# Designing a minibinder for a sarcosine oxidase gamma subunit

A surface that mixes charged side chains with nonpolar ones poses a chemical problem: a binder must displace water while offering partners to the polar groups it covers. The target, a Thalassobacter protein of the sarcosine oxidase gamma subunit family, presented such a site, with lysines and arginines alongside loops containing proline, leucine and methionine.

Target sequence: MGNLIATSAASGLCPVNIGNLTLTERTPTLTSVSPFKGKKTAVRKALGHWPAPNEAKGNVLWAGRNMAFVVGECADLAGLAATTDQSDAWAALTLEGDALEAVMARLTPLDMAAMGPGATARGLLGHMSALYHRTKTGMDIYVFRSMTQTAVHEITHAMTSVAARAALSA

Starting binder, 75 residues: MPFFFFYNRAIYFGLSPEGKRELIKSIIKDIKDDLEELEEVVDDGKEDEDNKEDKKLLLRFINGDIMEILVIIAA

A model of the two together, with the target as the first chain:
Amino acid sequence: MGNLIATSAASGLCPVNIGNLTLTERTPTLTSVSPFKGKKTAVRKALGHWPAPNEAKGNVLWAGRNMAFVVGECADLAGLAATTDQSDAWAALTLEGDALEAVMARLTPLDMAAMGPGATARGLLGHMSALYHRTKTGMDIYVFRSMTQTAVHEITHAMTSVAARAALSA
Amino acid sequence: MPFFFFYNRAIYFGLSPEGKRELIKSIIKDIKDDLEELEEVVDDGKEDEDNKEDKKLLLRFINGDIMEILVIIAA
């Protein structure tokens, strides 16, 4: 048995490769940050970034009203913000491939054409709460760790459906 | 950018009238807090790029909150 701390939310579930589509797991350090009243600009200076609504700036992802996730190392924000280590509370999945938008259309009502690289959104993945971050190469998808198996199953089902439809059109 | 892209109206549709009212009040509080912070940035009197970026950031949050209220009212 390996190190218990190294067991990830999607261990044994990812990677998934179907046609040109891939679903992988990342295991970043993840910190939620909620600036205290009047401290939003001070937090921006301390982190170097603070994203506007539905935006990612550097390693800081807007994740809801008055909240962002810092991916990776987070500066000491004592006195400026409430912070919580979220690394073990969320699974971080990455969906990539040419048919990415078709897969996402099956999973969420979000309009992928309006969600270009650098955008974030809180929304649904099926019936699950999710944080989405559109990157240049794909979609990063964050779900509660307890929902990981269900999320991978639903994403895989959508990937399979999209690949099957592409094969019929080819 | 279409504002409604980032909101699932189903979240707001399931709220009672009381639930919608309380959510709107919490958003109003956030707008007030951001306006107070914006006033401090303005009162600082600096005209550098950092001050300009602070103003832009706070205004984008205030605008987003106003648009969220409009979505709740329309739901």
């Amino acid at each position: 048995m390996g190190n218990l701390i190294a067991t990830s939310a999607a261990s044994g579930l990812c990677p998934v490769n179907i046609g040109n589509l891939t679903l992988t797991e990342r295991t970043p350090t993840l910190t939620s940050v909620s600036p205290f009243k009047g401290k939003k600009t001070a937090v921006r200076k301390a982190l170097g970034h603070w994203p506007a609504p539905n935006e990612a700036k550097g390693n800081v992802l807007w994740a809801g009203r008055n909240m962002a996730f810092v991916v990776g190392e987070c500066a000491d924000l004592a006195g400026l913000a409430a912070t919580t280590d979220q690394s073990d509370a969320w699974a971080a999945l990455t969906l990539e491939g040419d048919a990415l938008e078709a897969v996402m259309a099956r999973l969420t009502p979000l309009d992928m054409a309006a969600m270009g690289p650098g955008a974030t959104a809180r929304g649904l993945l099926g019936h699950m709460s999710a944080l989405y971050h559109r990157t240049k190469t794909g979609m990063d998808i964050y779900v509660f760790r307890s929902m990981t198996q269900t999320a991978v199953h639903e994403i895989t089902h959508a990937m399979t459906s999209v690949a099957a439809r592409a094969a019929l059109s080819a | 950018m279409p504002f409604f892209f980032f909101y699932n109206r189903a979240i707001y549709f399931g709220l009672s009238p009381e639930g919608k009212r309380e959510l709107i009040k919490s958003i109003i509080k956030d707008i007030k807090d951001d306006l107070e912070e914006l006033e401090e940035v303005v009162d600082d009197g600096k005209e550098d790029e950092d001050n300009k970026e602070d103003k832009k950031l706070l205004l984008r949050f205030i605008n987003g909150d106003i648009m969220e209220i409009l979505v709740i009212i329309a739901a």

All complexes described here were modeled, and the binding outcomes were predicted from them rather than measured.

Initially, binder helices 2 and 3 faced target Lys37, Lys40, Arg44, Lys45 and Arg65, while the binder's N-terminal loop lay near target Asn54, Asp111 and Ala114. Each candidate was made from the template, meaning the best design so far.

## 1. Positions 33, 53, 54 and 61

Given p.Asp33Glu, p.Glu53Arg, p.Asp54Glu and p.Phe61Tyr, the model expected greatly diminished binding. Binder Asp33, Glu53 and Asp54 had formed salt bridges with basic target residues, while binder Phe61 rested among target Lys40, Trp50, Ala52, Pro53 and Trp62. The candidate could not be placed reliably on the target. Disrupted charge pairing was a plausible cause, although no single change could be blamed. The template was kept.

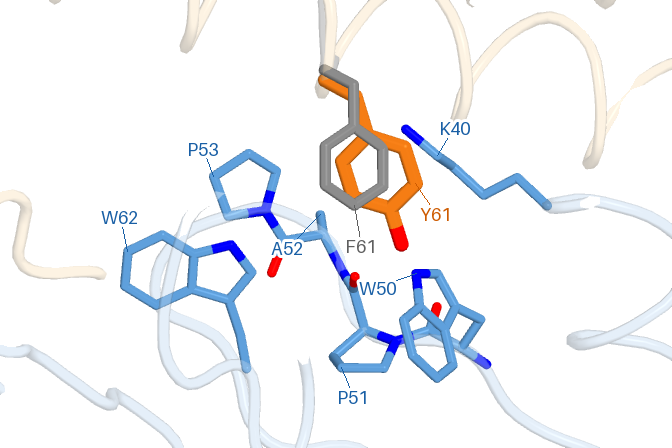
The p.Phe61Tyr change is laid onto the template's pose, with the old side chain gray, the new orange, and target residues including Lys40, Trp50 and Trp62 blue. Each close-up shows one of several predicted models, with close polar atoms joined by dashes; the text goes by what most predictions agree on, which may be fewer bonds.

## 2. Positions 37 and 58

With p.Glu37Gln and p.Leu58Gln, affinity was predicted to decrease sharply. Binder Glu37 had hydrogen-bonded to the backbone of target Lys40 and Thr41, and binder Leu58 had leaned against both. No dependable complex emerged. A carboxylate suits the exposed backbone amides at the start of a helix, so neutralizing it may have been costly, as may losing leucine's nonpolar surface. Neither change was retained.

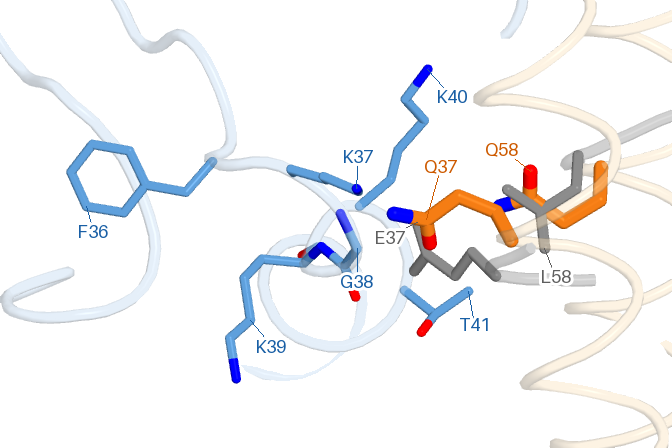
The p.Glu37Gln and p.Leu58Gln changes are laid onto the template's pose beside target Phe36 through Thr41.

## 3. Positions 27, 37, 50 and 53

The modeled grip of the candidate carrying p.Ile27Met, p.Glu37Val, p.Asp50Gln and p.Glu53Asn loosened greatly. Binder Ile27 had touched target Arg65, and binder Asp50 had paired with target Arg44 and Lys45. The new arrangement was uncertain, but valine could not reproduce glutamate's side-chain hydrogen bonds, and removing acids probably suited this basic surface poorly. The template stood.

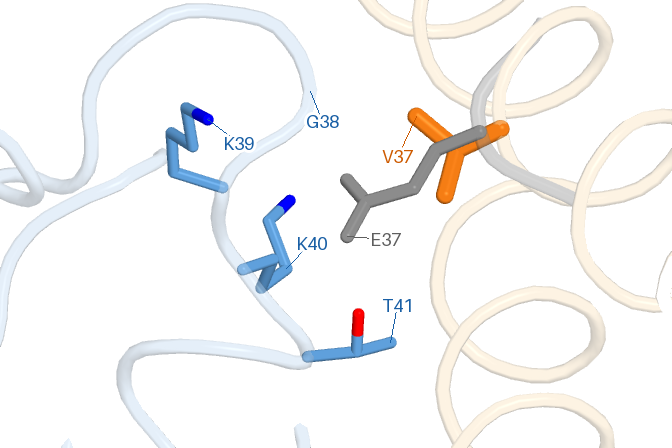
The p.Glu37Val change is laid onto the template's pose beside target Gly38 through Thr41.

## 4. Position 41

Swapping in p.Val41Tyr left a weaker predicted binder. Valine had only grazed target Thr41, whereas tyrosine packed against it and formed a hydrogen bond. Binder Asp34 also gained contact with target Lys40. However, binder Glu37 lost its packing against target Lys39 and Lys40 and its bond to the latter's backbone. The bulky ring apparently disturbed a more valuable neighbor, and it was not retained.

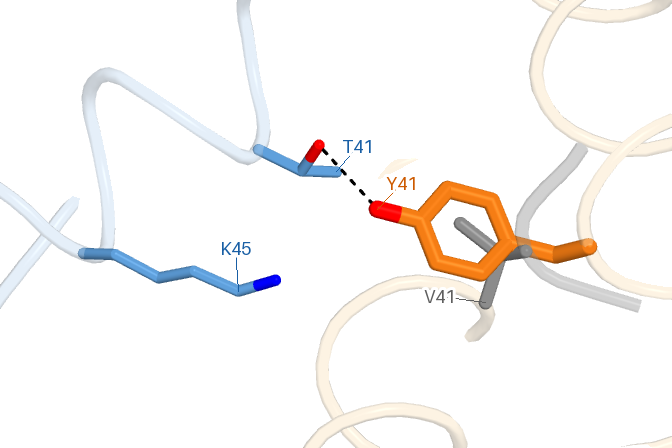
The p.Val41Tyr change appears with target Thr41 and Lys45.

## 5. Position 6

Given p.Phe6Gln, the model expected essentially unaltered binding. Phenylalanine had rested against target Asn54 and Ala121, while glutamine merely brushed target Asp111. Binder Phe61 also lost contact with target Trp62. These interactions seemed to contribute little, and the template was kept.

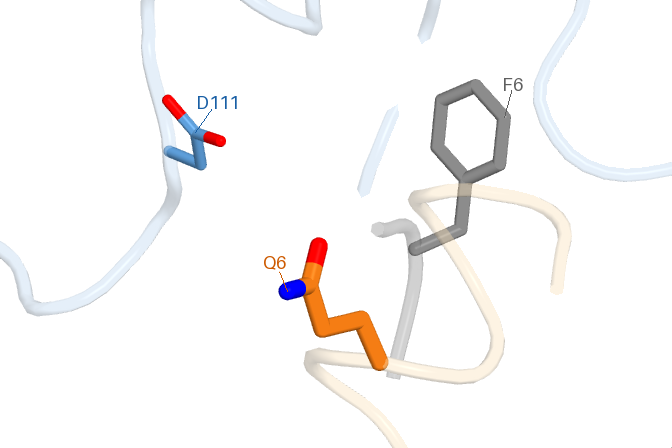
The p.Phe6Gln change appears near target Asp111, with the template laid onto the new pose.

## 6. Position 55

With p.Lys55Ile, affinity was predicted to increase. Neither side chain at this helix 3 position made steady contact with the target. Elsewhere, binder Asp34 gained packing against target Lys40, while binder Glu53, Arg60 and Phe61 lost interactions with target Arg44, Glu55 and Ala52, respectively. The contacts did not explain the gain, though removing a positive charge may have eased approach to the basic surface. This candidate became the template.

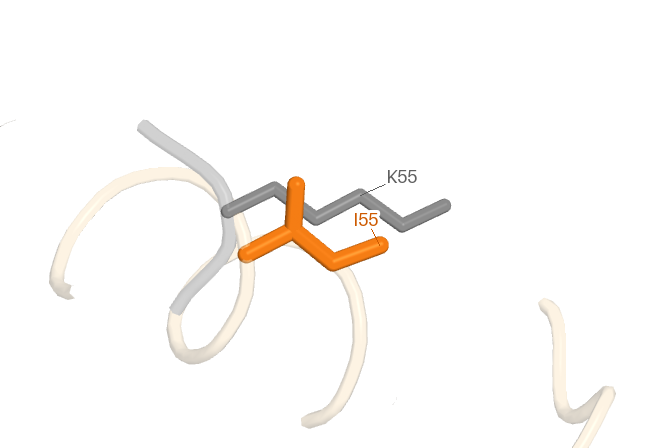
The p.Lys55Ile change appears with no target residue close enough to draw.

## 7. Positions 6 and 61

The modeled grip of the candidate carrying p.Phe6Leu and p.Phe61Glu tightened. Binder Phe6 had by then been touching target Asn54, Met115 and Ala119, whereas leucine found no steady partner. At binder position 61, glutamate gave up the ring's contact with target Trp50 but stayed against target Lys40 and added a salt bridge to it. That pairing was the likelier source of the gain, although it was never isolated. Both changes entered the template.

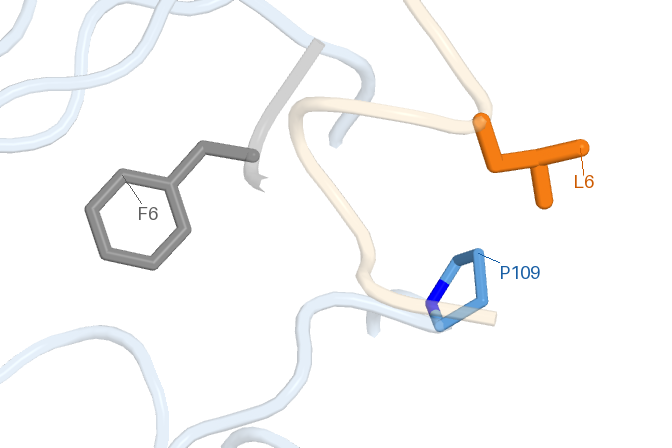
The p.Phe6Leu change appears near target Pro109, with the earlier binder laid onto the new pose.

## 8. Positions 5 and 10

Swapping in p.Phe5Arg and p.Ala10Arg left a binder predicted to be about equally good. Neither original residue steadily engaged the target in this template. Binder Arg5 reached target Asp111 and Ala114, forming a salt bridge with the aspartate, while binder Arg10 skimmed target Leu124. The new charge pair may only have repaid the cost of displacing water. The template stood.

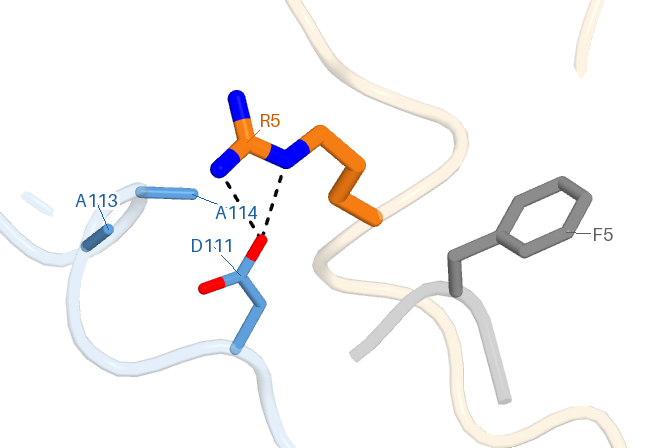
The p.Phe5Arg change appears with target Asp111, Ala113 and Ala114.

## 9. Positions 5, 8, 10 and 60

Given p.Phe5Arg, p.Asn8Asp, p.Ala10Arg and p.Arg60Asn, the model expected improved binding. Where binder Asn8 had lacked a partner, aspartate settled against target Pro109 and Gly123 and hydrogen-bonded to the backbone of target Leu124. Binder Arg10 now lay against target Pro109 and Leu124, bonding to the backbone of Leu124 and Gly126. Binder Arg5 engaged target Asp111 through both backbone and side chain, and binder Ile11 reached target Gly123. Binder Asn60 preserved arginine's contact with target Ala52.

Since the arginines alone had been neutral, the gain required p.Asn8Asp, p.Arg60Asn or both. The contacts suggested that the aspartate helped seat the binder's N-terminal segment. All four changes entered the template.

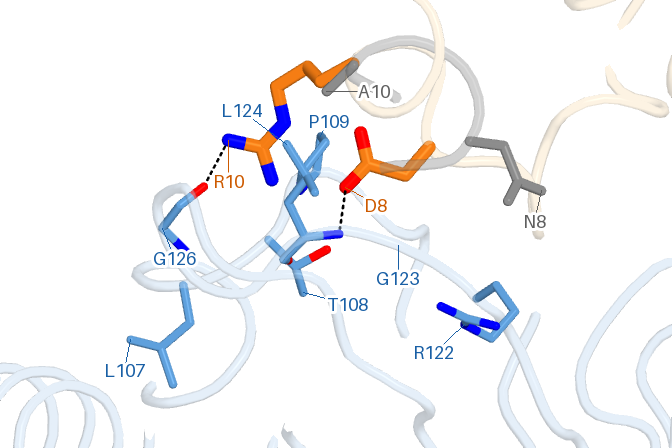
The p.Asn8Asp and p.Ala10Arg changes appear near target Pro109, Gly123, Leu124 and Gly126, with the earlier binder laid onto the new pose.

## 10. Positions 50, 54, 61 and 65

With p.Asp50Ser, p.Asp54Arg, p.Glu61Tyr and p.Asp65Glu, affinity was predicted to fall steeply. Binder Asp50 and Asp54 had paired with target Arg44 and Lys45, and binder Glu61 with target Lys40, while binder Asp65 was peripheral. The candidate yielded no trustworthy pose. Removing those salt bridges and facing basic residues with arginine probably undermined the charge match. The template was kept.

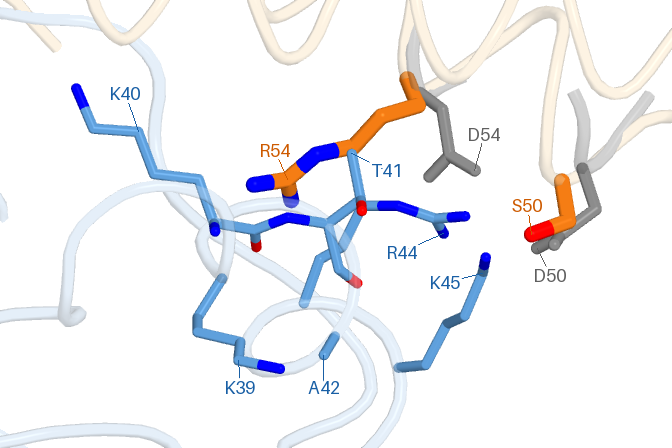
The p.Asp54Arg and p.Asp50Ser changes are laid onto the template's pose near target Thr41, Arg44 and Lys45.

## 11. Position 7

The modeled grip of the p.Tyr7Phe candidate neither tightened nor loosened appreciably. Both rings made only glancing contact with target Asn54 and Leu110, suggesting that the hydroxyl mattered little. The template kept tyrosine.

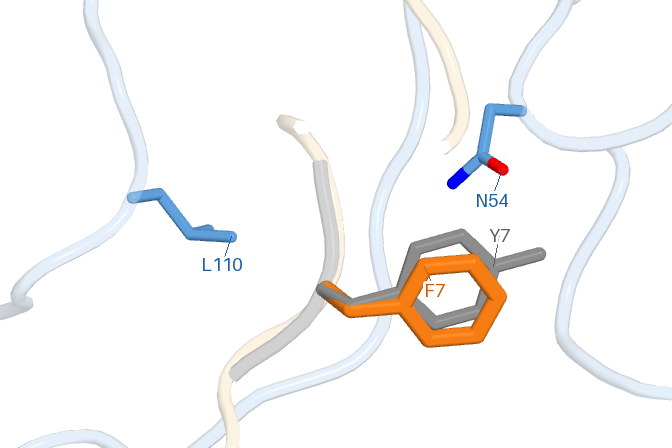
The p.Tyr7Phe change appears with target Asn54 and Leu110.

## 12. Position 36

Swapping in p.Glu36His left predicted binding about as strong. The salt bridge to target Lys37 disappeared, and histidine found no lasting contact. Binder Asp33 also paired with that lysine in the template, perhaps making the glutamate redundant. The change was not adopted.

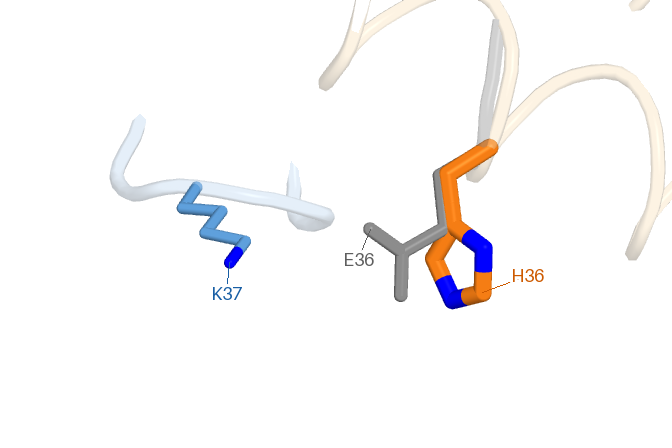
The p.Glu36His change appears with target Lys37.

## 13. Position 5

Given p.Arg5Leu, the model expected roughly unaltered binding. Leucine lost arginine's salt bridge and backbone hydrogen bond to target Asp111, along with its packing. As in candidate 8, these conspicuous contacts appeared to be worth little. Arginine stayed in the template.

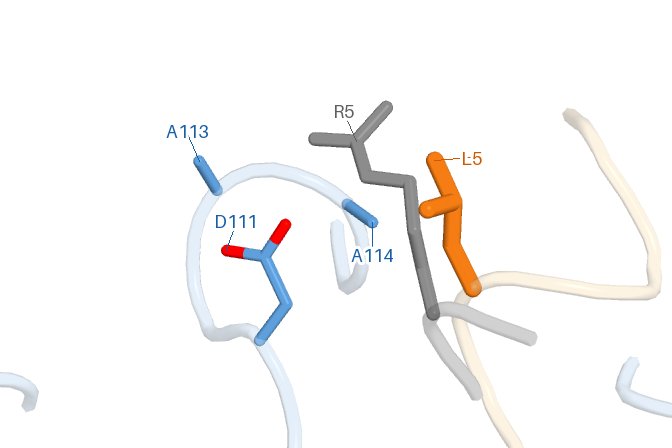
The p.Arg5Leu change appears with target Asp111, Ala113 and Ala114.

## 14. Position 65

With p.Asp65Asn, affinity was predicted to stay about level. Acid and amide alike scarcely reached target Arg65, so neutralization apparently sacrificed no useful pairing. The template was unchanged.

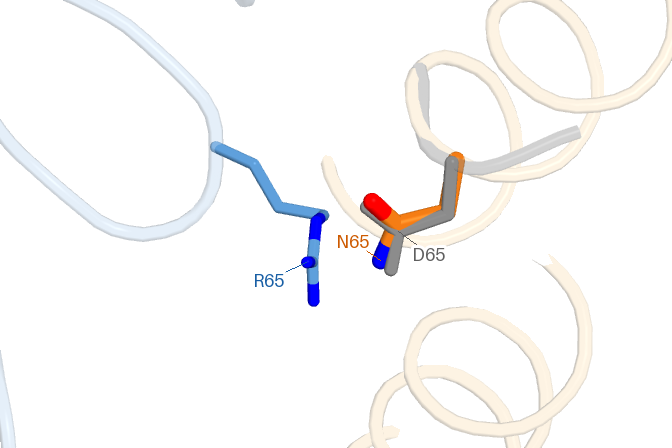
The binder's p.Asp65Asn change appears with target Arg65.

## 15. Positions 7, 11, 53 and 65

The modeled grip of the candidate carrying p.Tyr7Phe, p.Ile11Leu, p.Glu53Ala and p.Asp65Ser remained much the same. Leucine preserved isoleucine's packing against target Gly123 and Leu124 and extended it to Arg122. The other changed positions touched the target only lightly before and after, which probably explained their tolerance. None of the changes was carried forward.

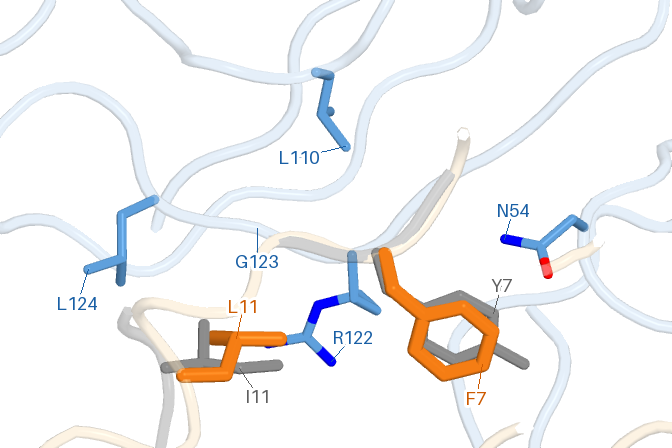
The p.Ile11Leu and p.Tyr7Phe changes appear with target Asn54, Leu110 and Arg122 through Leu124.

## 16. Positions 6 and 37

Swapping in p.Leu6Phe and p.Glu37Met left a weaker predicted binder. In this template, binder Leu6 rested against target Asn54, Ala114 and Met115; phenylalanine kept that packing but lost a backbone hydrogen bond to the asparagine. Methionine touched target Gly38 and Thr41 but forfeited glutamate's hydrogen bonds to target Lys39, Lys40 and Thr41. Binder Glu36 and Leu58 also lost contacts. Consistent with candidates 2 through 4, losing the interactions of binder Glu37 seemed the main cost. The template stood.

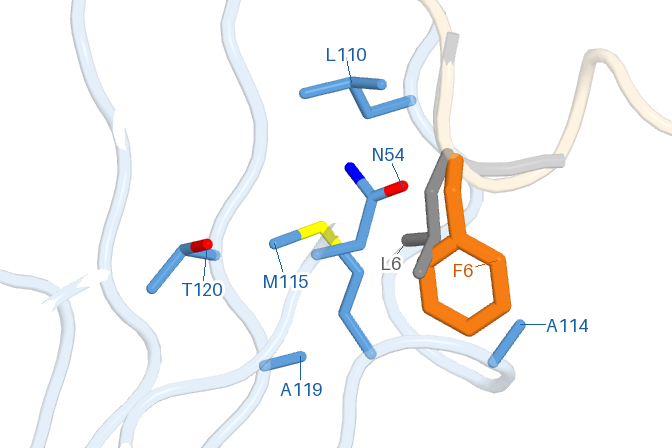
The p.Leu6Phe change appears with target residues including Asn54, Ala114 and Met115.

## 17. Positions 7, 10, 23 and 36

Given p.Tyr7Glu, p.Arg10His, p.Leu23Pro and p.Glu36Pro, the model expected diminished binding. Histidine lost arginine's hydrogen bonds to target Leu124 and Gly126, and binder Arg5 disengaged from target Asp111. Binder position 36 lost its salt bridge, while the faint contacts at positions 7 and 23 dwindled. Both prolines may also have distorted binder helix 2, since proline cannot donate a backbone hydrogen bond. New contacts from binder Glu37 and Glu53 evidently did not compensate, and the template was kept.

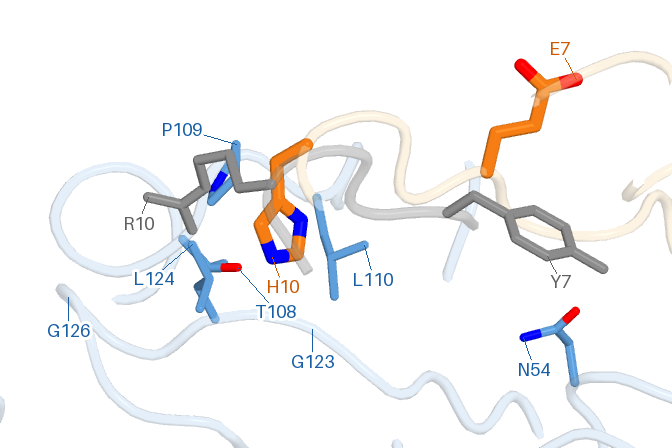
The p.Arg10His and p.Tyr7Glu changes appear with target residues including Pro109, Leu110, Leu124 and Gly126.

## The resulting design

Candidate 9 was the best overall, with a confidently modeled interface and far better predicted binding than the start. It carried p.Phe5Arg, p.Phe6Leu, p.Asn8Asp, p.Ala10Arg, p.Lys55Ile, p.Arg60Asn and p.Phe61Glu.

Final sequence: MPFFRLYDRRIYFGLSPEGKRELIKSIIKDIKDDLEELEEVVDDGKEDEDNKEDIKLLLNEINGDIMEILVIIAA

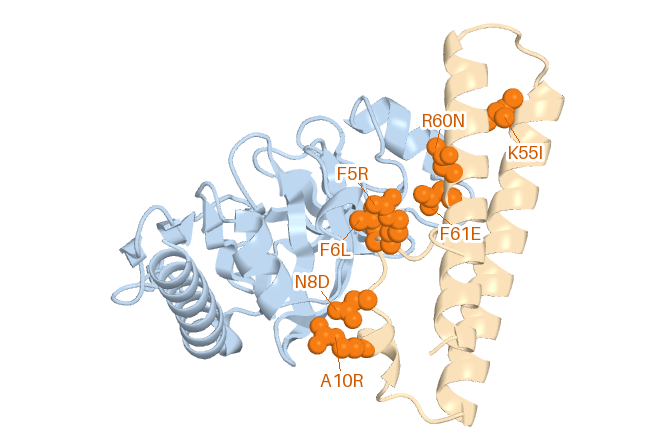
The final complex shows the target in pale blue and the binder in pale orange, with side chains that differ from the start as orange spheres.

The predictions favored well-placed acids against the target's basic face. The best-supported was binder Glu37, which hydrogen-bonded to the backbone of target Lys39 through Thr41. Binder Asp50 and Asp54 paired with target Arg44 and Lys45, and binder Glu61 with target Lys40, with nonpolar packing from binder Leu57 and Leu58. At the other patch, the favored combination placed binder Asp8 and Arg10 against the backbone around target Leu124, beside an aliphatic side chain at binder position 11. These preferences were inferred from grouped changes; only the advantage of isoleucine over lysine at binder position 55 was an isolated gain.

Binder positions 5, 7, 36, 53 and 65 tolerated at least some replacements. The predictions argued against stripping the central acids, facing target Arg44 with positive charge, introducing a bulky ring at binder position 41 and, more tentatively, placing proline within helix 2.